Mutating a nanobody against a DUF309 domain protein

The target is a DUF309 domain-containing protein from Bacteroidota: MKTLNDDSEFYEALQKQFPPAEWPLSLQALWYAANKNWKASHEIAQDLNTVIGSWIHAHLHRVEGDAYNAGYWYSRAKRPFAKNDFDEELHEILNYAIQVSY

The starting binder is a nanobody (VHH): ELQLVESGGGLVQAGGSLTVSCAASGYTLLIYDKGWSRQAPGKERELVAMITSGGSTKYADTVEGRFTISRDNAKNTLYLQMNSLKPEDTAMYYCVAIWTIETGNGIVESDYWGQGTQVTVSG

Predicted starting complex, target first:
Amino acid sequence: MKTLNDDSEFYEALQKQFPPAEWPLSLQALWYAANKNWKASHEIAQDLNTVIGSWIHAHLHRVEGDAYNAGYWYSRAKRPFAKNDFDEELHEILNYAIQVSY
Amino acid sequence: ELQLVESGGGLVQAGGSLTVSCAASGYTLLIYDKGWSRQAPGKERELVAMITSGGSTKYADTVEGRFTISRDNAKNTLYLQMNSLKPEDTAMYYCVAIWTIETGNGIVESDYWGQGTQVTVSG
């Protein structure tokens, strides 16, 4: 099922007070991360047993400085431990998630 | 990497107007707090105008009512319209973008600055 019609729909939604409830939880977790709410993003991502859920979870632990847990979740996401800037990685996850939502 | 390039600075007479622009490349500005900071010779940097990632605008008291920050999301470009310019507005104007996130271990912050564009108000 298609969730987004184009890239701008996600970014326009960032102006709302809450993520759209009809969105997949992966997009909701990313919405919170993009809106600077680490805790709300983590609460969603920690229960997502998918590759993208694990990638978001790994990112959040890397951002907070918990390299041990970040490494575990990068492994579950089948990705190397990221070395780029935190906001750069967030953009990579967003691009992936938006693209698969078409 | 997010990169910011300012343009539009120059010499203008007191009471005049000028628009400065900041073109961003690499990433969308939408997730950043973004805006303009200025520094006059011998003075500390002053935040002039900001658009938060949530869309709210904030202005320094010294410019409120005279300056207007705006954005064109499709062009990934930030603007500062400066009206009723005064000699004390003379400064280097920097575009700034700030990414933050609050974790259980504190606030993590990254900031990006352009090289600046000079605004000189004479008269």

The site is mostly helical. The nanobody's CDR1 loop lies against target Tyr11, Lys36, Asp87, Glu88 and His91, and CDR2 reaches target Gln15. CDR3 spreads across target Lys36, Trp38, Val63, Glu64, Phe86 and Asp87.

All structures and binding effects here are computed, and none has been measured in an experiment. Residues are numbered sequentially along each chain, without an antibody numbering scheme. Each design adds a mutation to the current lead, which at first is the starting nanobody.

1. G54E, in CDR2, has a negative predicted effect. Gly54 only grazes target Gln15, and with glutamate there, the model finds no reliable binding position. The added bulk or charge may be unwelcome, or the loop may need glycine's flexibility.

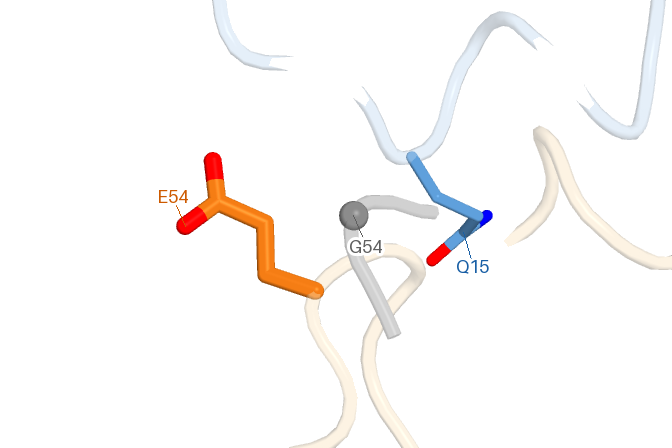
G54E beside target Gln15, with the old side chain in gray, the new one in orange and the target in blue. Only one of the repeated predictions is pictured each time, with dashes for its possible hydrogen bonds; only those that persist from model to model count as bonds in the text.

2. With S53R, also in CDR2, the modelled interaction gets weaker. Ser53 hydrogen-bonds through its backbone to target Gln15, whereas the arginine cannot be placed with confidence. Its positive charge may sit poorly near target Lys36.

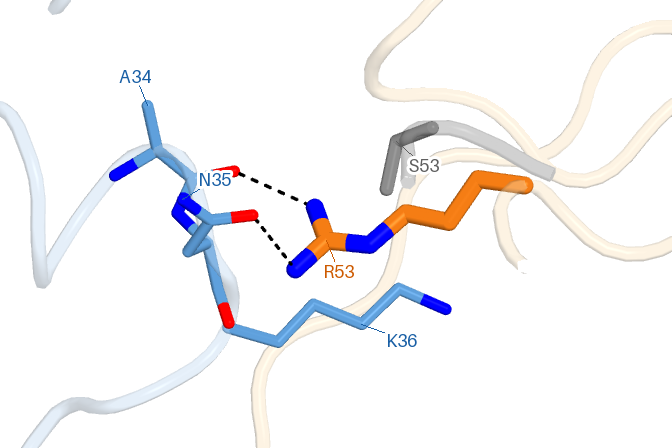
S53R with target Ala34, Asn35 and Lys36.

3. The CDR1 design I31F is predicted to bind more weakly. Ile31 rests against target His91, and the phenylalanine's contacts are uncertain. A rigid ring may be too large for a space that accommodates a branched aliphatic side chain.

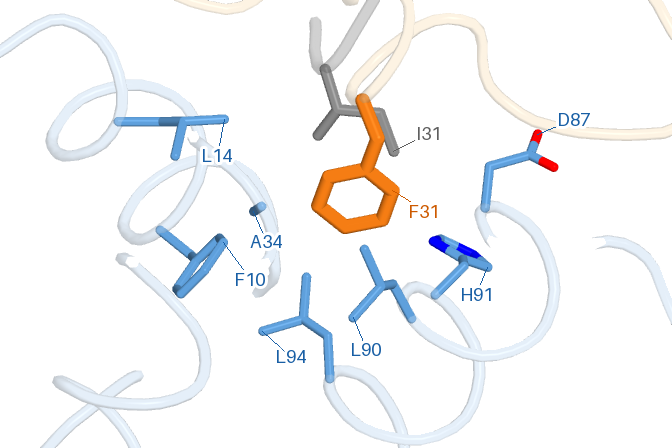
I31F among target residues including Leu14, Leu90 and His91.

4. For D33Y, in CDR1, the predicted effect is negative. Asp33 forms a salt bridge with target Lys36, which a neutral tyrosine cannot reproduce. That loss is a plausible cause, though the mutant has no dependable pose to inspect.

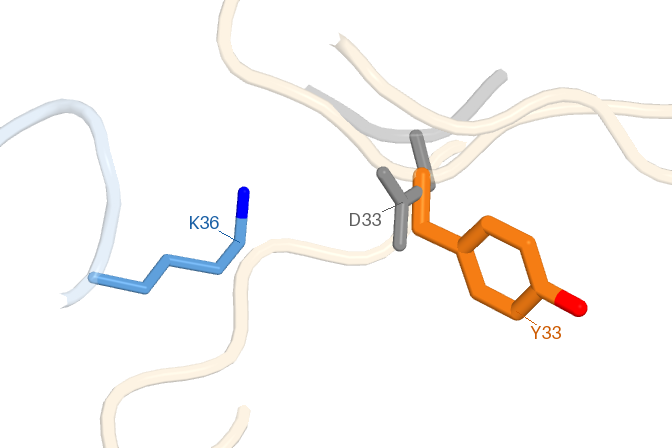
D33Y next to target Lys36.

5. Y32L, in CDR1, makes the modelled interaction much weaker. Tyr32 hydrogen-bonds to target Asp87 and His91 and also packs against that aspartate. The mutant's placement is unresolved, but leucine's side chain cannot form hydrogen bonds, suggesting that hydrophobic bulk alone is insufficient here.

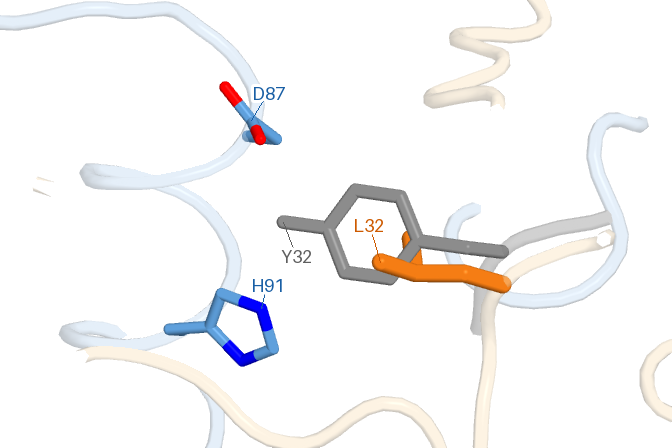
Y32L laid onto the current lead's pose, with target Asp87 and His91.

6. I31Y is predicted to bind far more weakly. It replaces the CDR1 isoleucine that touches target His91, and no convincing pose emerges. As with phenylalanine, the ring may crowd the site, and burying a hydroxyl could add a further cost.

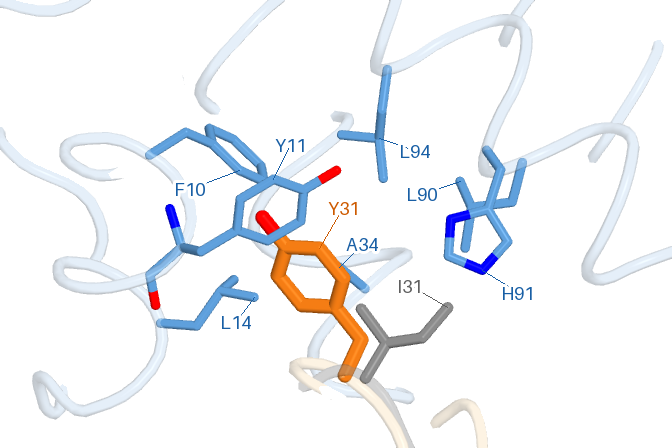
I31Y overlaid on the current lead's pose, near target Tyr11, Leu14, Leu90 and His91.

7. The predicted effect of Y32N is strongly negative. Asparagine can form hydrogen bonds, but it is probably too short to engage target Asp87 and His91 as Tyr32 does, and it has no ring to pack. Its own contacts remain uncertain.

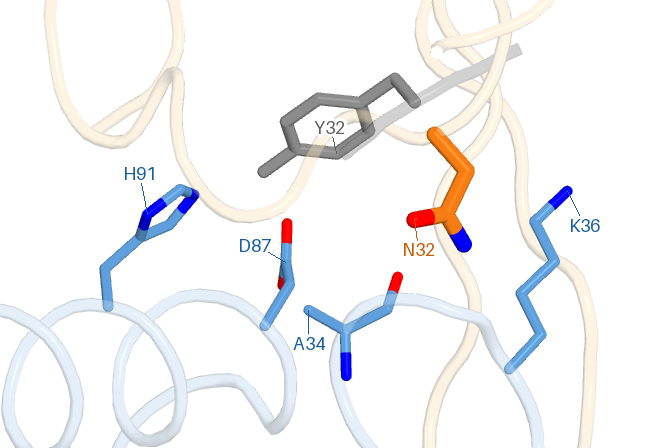
Y32N laid onto the current lead's pose, with target Ala34, Lys36, Asp87 and His91.

8. E102D, in CDR3, weakens the modelled interaction. Glu102 only brushes target Lys36 and Trp38, and aspartate keeps the charge on a shorter side chain. The mutant has no reliable pose, and the contacts do not explain the loss. The starting nanobody remains the current lead.

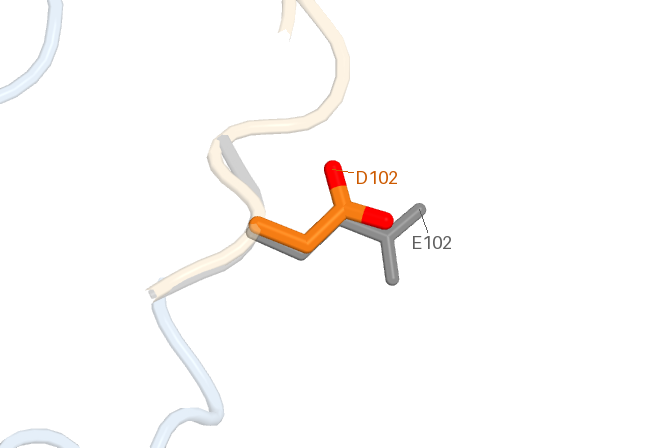
E102D, with no target residue close enough to be drawn.

9. G106R, in CDR3, is predicted to bind more tightly and becomes the current lead. Gly106 has no steady partner, while Arg106 hydrogen-bonds to the backbone of target Arg62 and Val63 and packs against target Glu64. These residues end a helix, where exposed carbonyls likely suit arginine's positive, hydrogen-donating tip.

Elsewhere, binder Thr103 gains contact with target Val63, and binder Asn105 moves its hydrogen bond from the backbone of target Glu64 to the side chain. Binder Ser53 trades its bond to target Gln15 for one to target Lys36, while binder Thr100 loses its bond to that lysine.

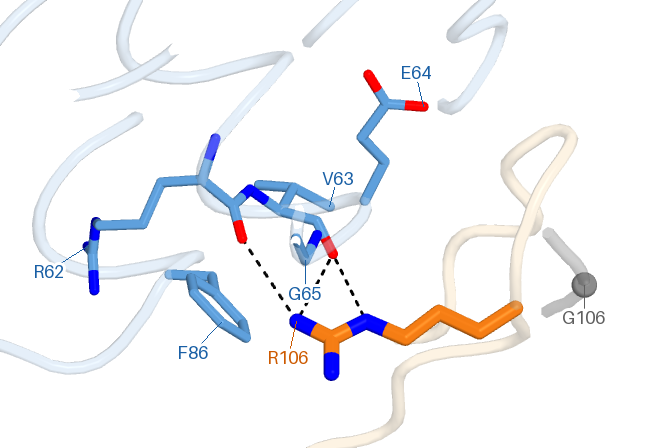
G106R with target Arg62, Val63, Glu64, Gly65 and Phe86.

10. With S110K, in CDR3, the modelled interaction gets stronger, and the mutation is kept. Ser110 hardly reaches target Asp87, but Lys110 forms a salt bridge with target Asp85. A long, positive side chain appears well matched to this acidic stretch.

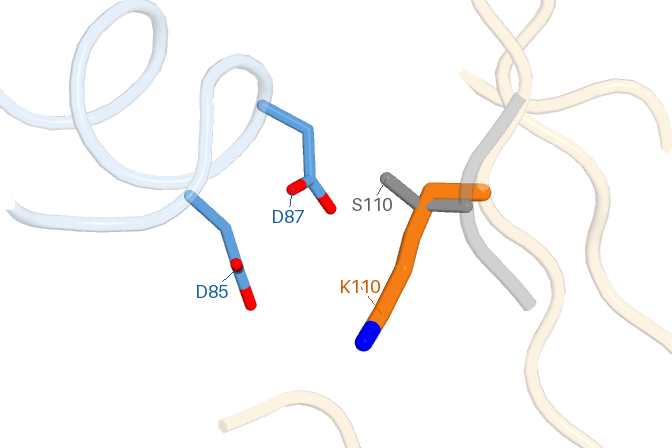
S110K beside target Asp85 and Asp87.

11. S53M has a positive predicted effect and joins the current lead. By now Ser53 only skims target Gln15 and Lys36, whereas Met53 packs against target Leu14, Ala34 and Asn35. Binder Trp99 also gains contact with target Leu90, while binder Ile31 loses target Ala34. Since arginine is also long yet fares worse here, methionine's uncharged, hydrophobic character may be what helps, although the two are tested on different leads.

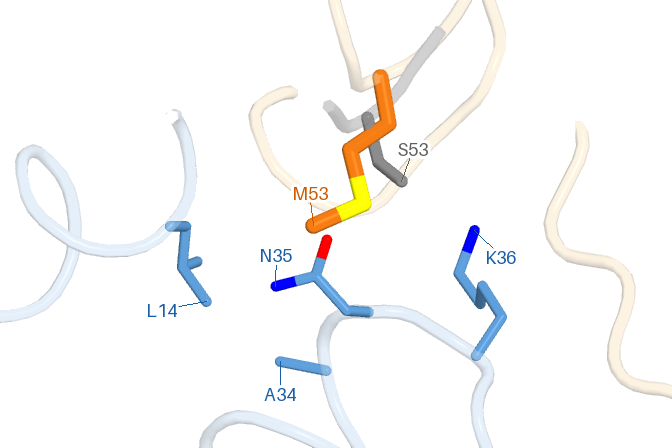
S53M with target Leu14, Ala34, Asn35 and Lys36.

12. V108T, in CDR3, is predicted to bind more weakly and is dropped. Both side chains lie against target Phe86, but threonine swaps a methyl for a hydroxyl, probably a poorer partner for the nonpolar ring. Binder Lys110 adds packing against target Asp85, while binder Met53 loses target Ala34 and binder Trp99 loses target Lys36 and Leu90.

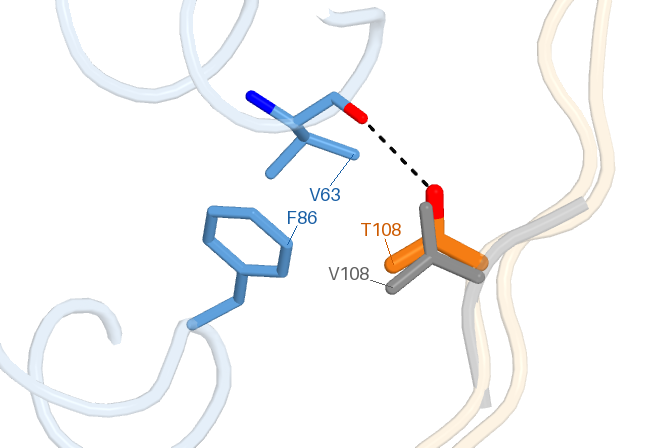
V108T near target Val63 and Phe86.

13. Y112T, in CDR3, leaves predicted binding about the same, so the current lead stands. Tyr112 packs against and hydrogen-bonds to target Asp87, while Thr112 makes no lasting contact, and binder Trp99 loses target Leu90. Binder Lys110 may compensate, as it gains a salt bridge with target Asp87 and packing against target Asp85 and Asp87.

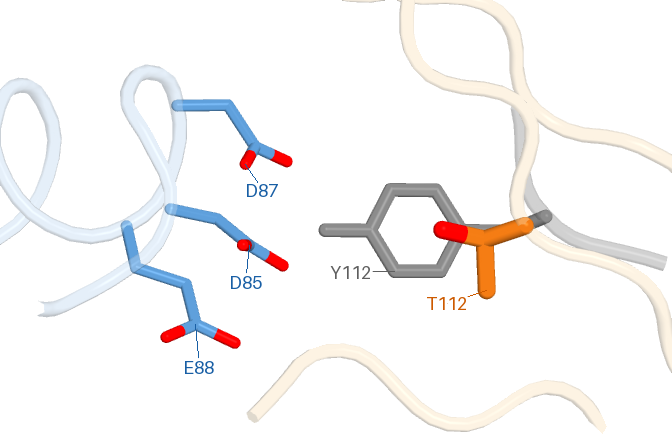
Y112T with target Asp85, Asp87 and Glu88.

14. L30R, in CDR1, strengthens the modelled interaction and is carried forward. Arg30 lies against target Tyr11 just as Leu30 does, while binder Met53 loses target Ala34 and binder Trp99 loses target Leu90. These contacts do not explain the gain. Arginine can interact favorably with an aromatic ring while tolerating water better than leucine, but that is only a possibility here.

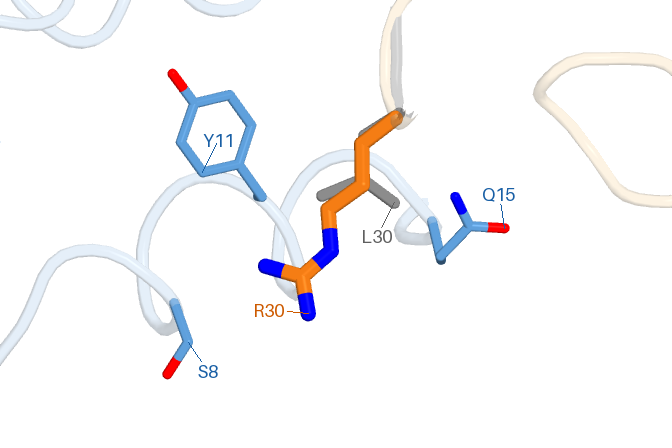
L30R beside target Ser8, Tyr11 and Gln15.

15. With Y32H, the modelled interaction gets far weaker. In the current lead, Tyr32 both packs against and hydrogen-bonds to target Asp87 and His91, whereas the histidine design has no trustworthy pose. Even a polar ring falls short, as leucine and asparagine do, suggesting that tyrosine's reach, ring and hydroxyl matter together.

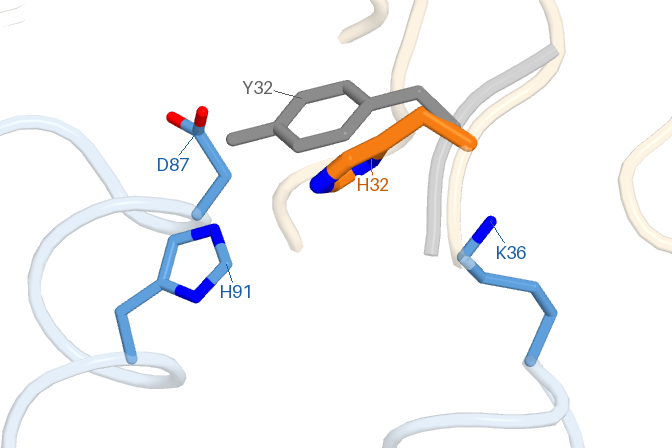
Y32H overlaid on the current lead's pose, with target Lys36, Asp87 and His91.

16. T103E, in CDR3, has a strongly negative predicted effect. Thr103 nestles against target Trp38, Val63 and Glu64. The mutant cannot be positioned reliably, but a longer, negative side chain could crowd this spot and repel the target's glutamate.

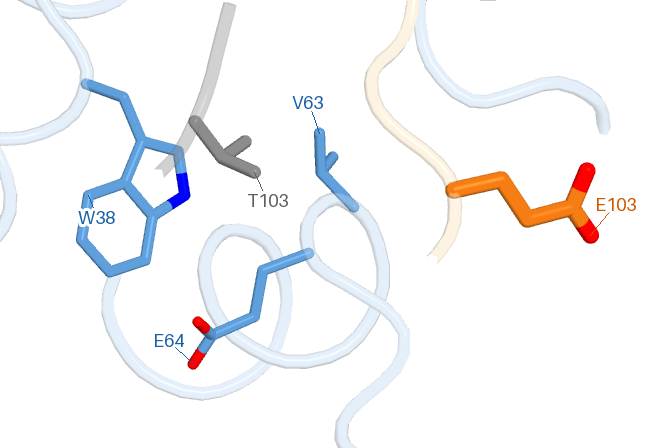
T103E laid onto the current lead's pose, with target Trp38, Val63 and Glu64.

17. The CDR3 design I101W is predicted to bind more weakly. Trp101 retains isoleucine's contacts with target Lys36 and Trp38, adds target Ala33, Leu60 and Val63, and hydrogen-bonds to the backbone of that lysine. Binder Arg106 gains contact with target Gly65, while binder Met53 loses target Leu14. The broader contact does not account for the result, though fitting so large a ring may strain the interface.

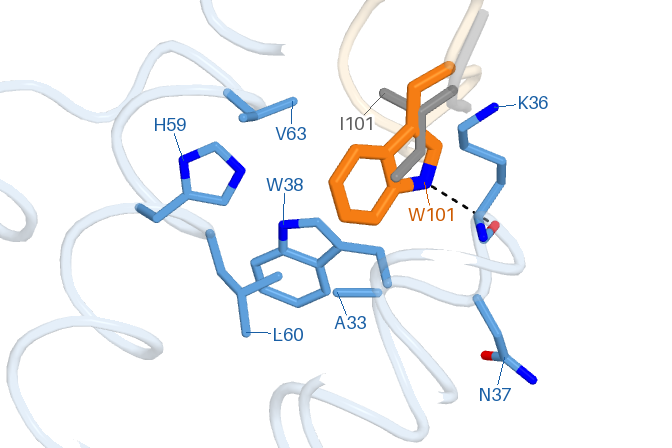
I101W among target residues including Ala33, Lys36, Trp38, Leu60 and Val63.

The best overall is design 14, L30R/S53M/G106R/S110K, which has a confidently modelled interface and is predicted to bind far more tightly than the start. Its sequence is: ELQLVESGGGLVQAGGSLTVSCAASGYTLRIYDKGWSRQAPGKERELVAMITMGGSTKYADTVEGRFTISRDNAKNTLYLQMNSLKPEDTAMYYCVAIWTIETGNRIVEKDYWGQGTQVTVSG

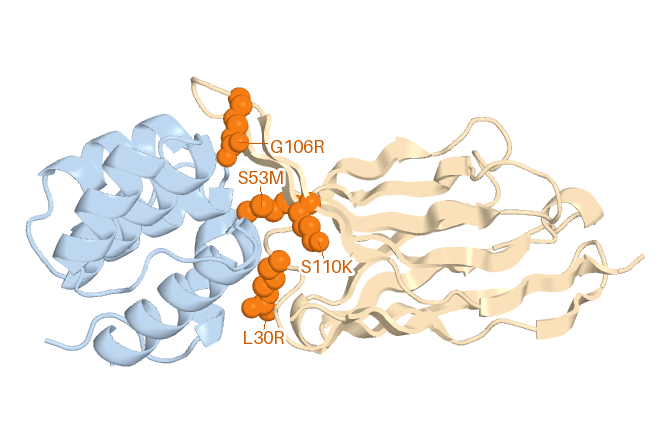
The whole final complex, with the target in pale blue, the binder in pale orange and the side chains that differ from the start as orange spheres.

Against this target, the predictions favor a CDR1 built around Tyr32, which engages target Asp87 and His91 and is very costly to replace with leucine, asparagine or histidine. Beside it, they prefer aliphatic Ile31, acidic Asp33, and Arg30 against target Tyr11. In CDR2, they favor Gly54 and a flexible, hydrophobic Met53 reaching target Leu14 and Asn35.

In CDR3, the predictions favor modestly sized side chains for packing: Ile101 and Thr103 at target Trp38, and nonpolar Val108 at target Phe86. Long, positive side chains suit the polar patches, with Arg106 at the backbone of target Arg62 and Val63, and Lys110 at target Asp85. Binder Tyr27, Thr28, Trp99 and Asn105 also make contact but are untested, while Tyr112 can give way to threonine with little predicted change.

On the binder, the predictions argue against aromatic rings at 31, tyrosine at 33, arginine at 53, glutamate at 54 or 103, a shorter acid at 102, tryptophan at 101 and a polar substitute for Val108.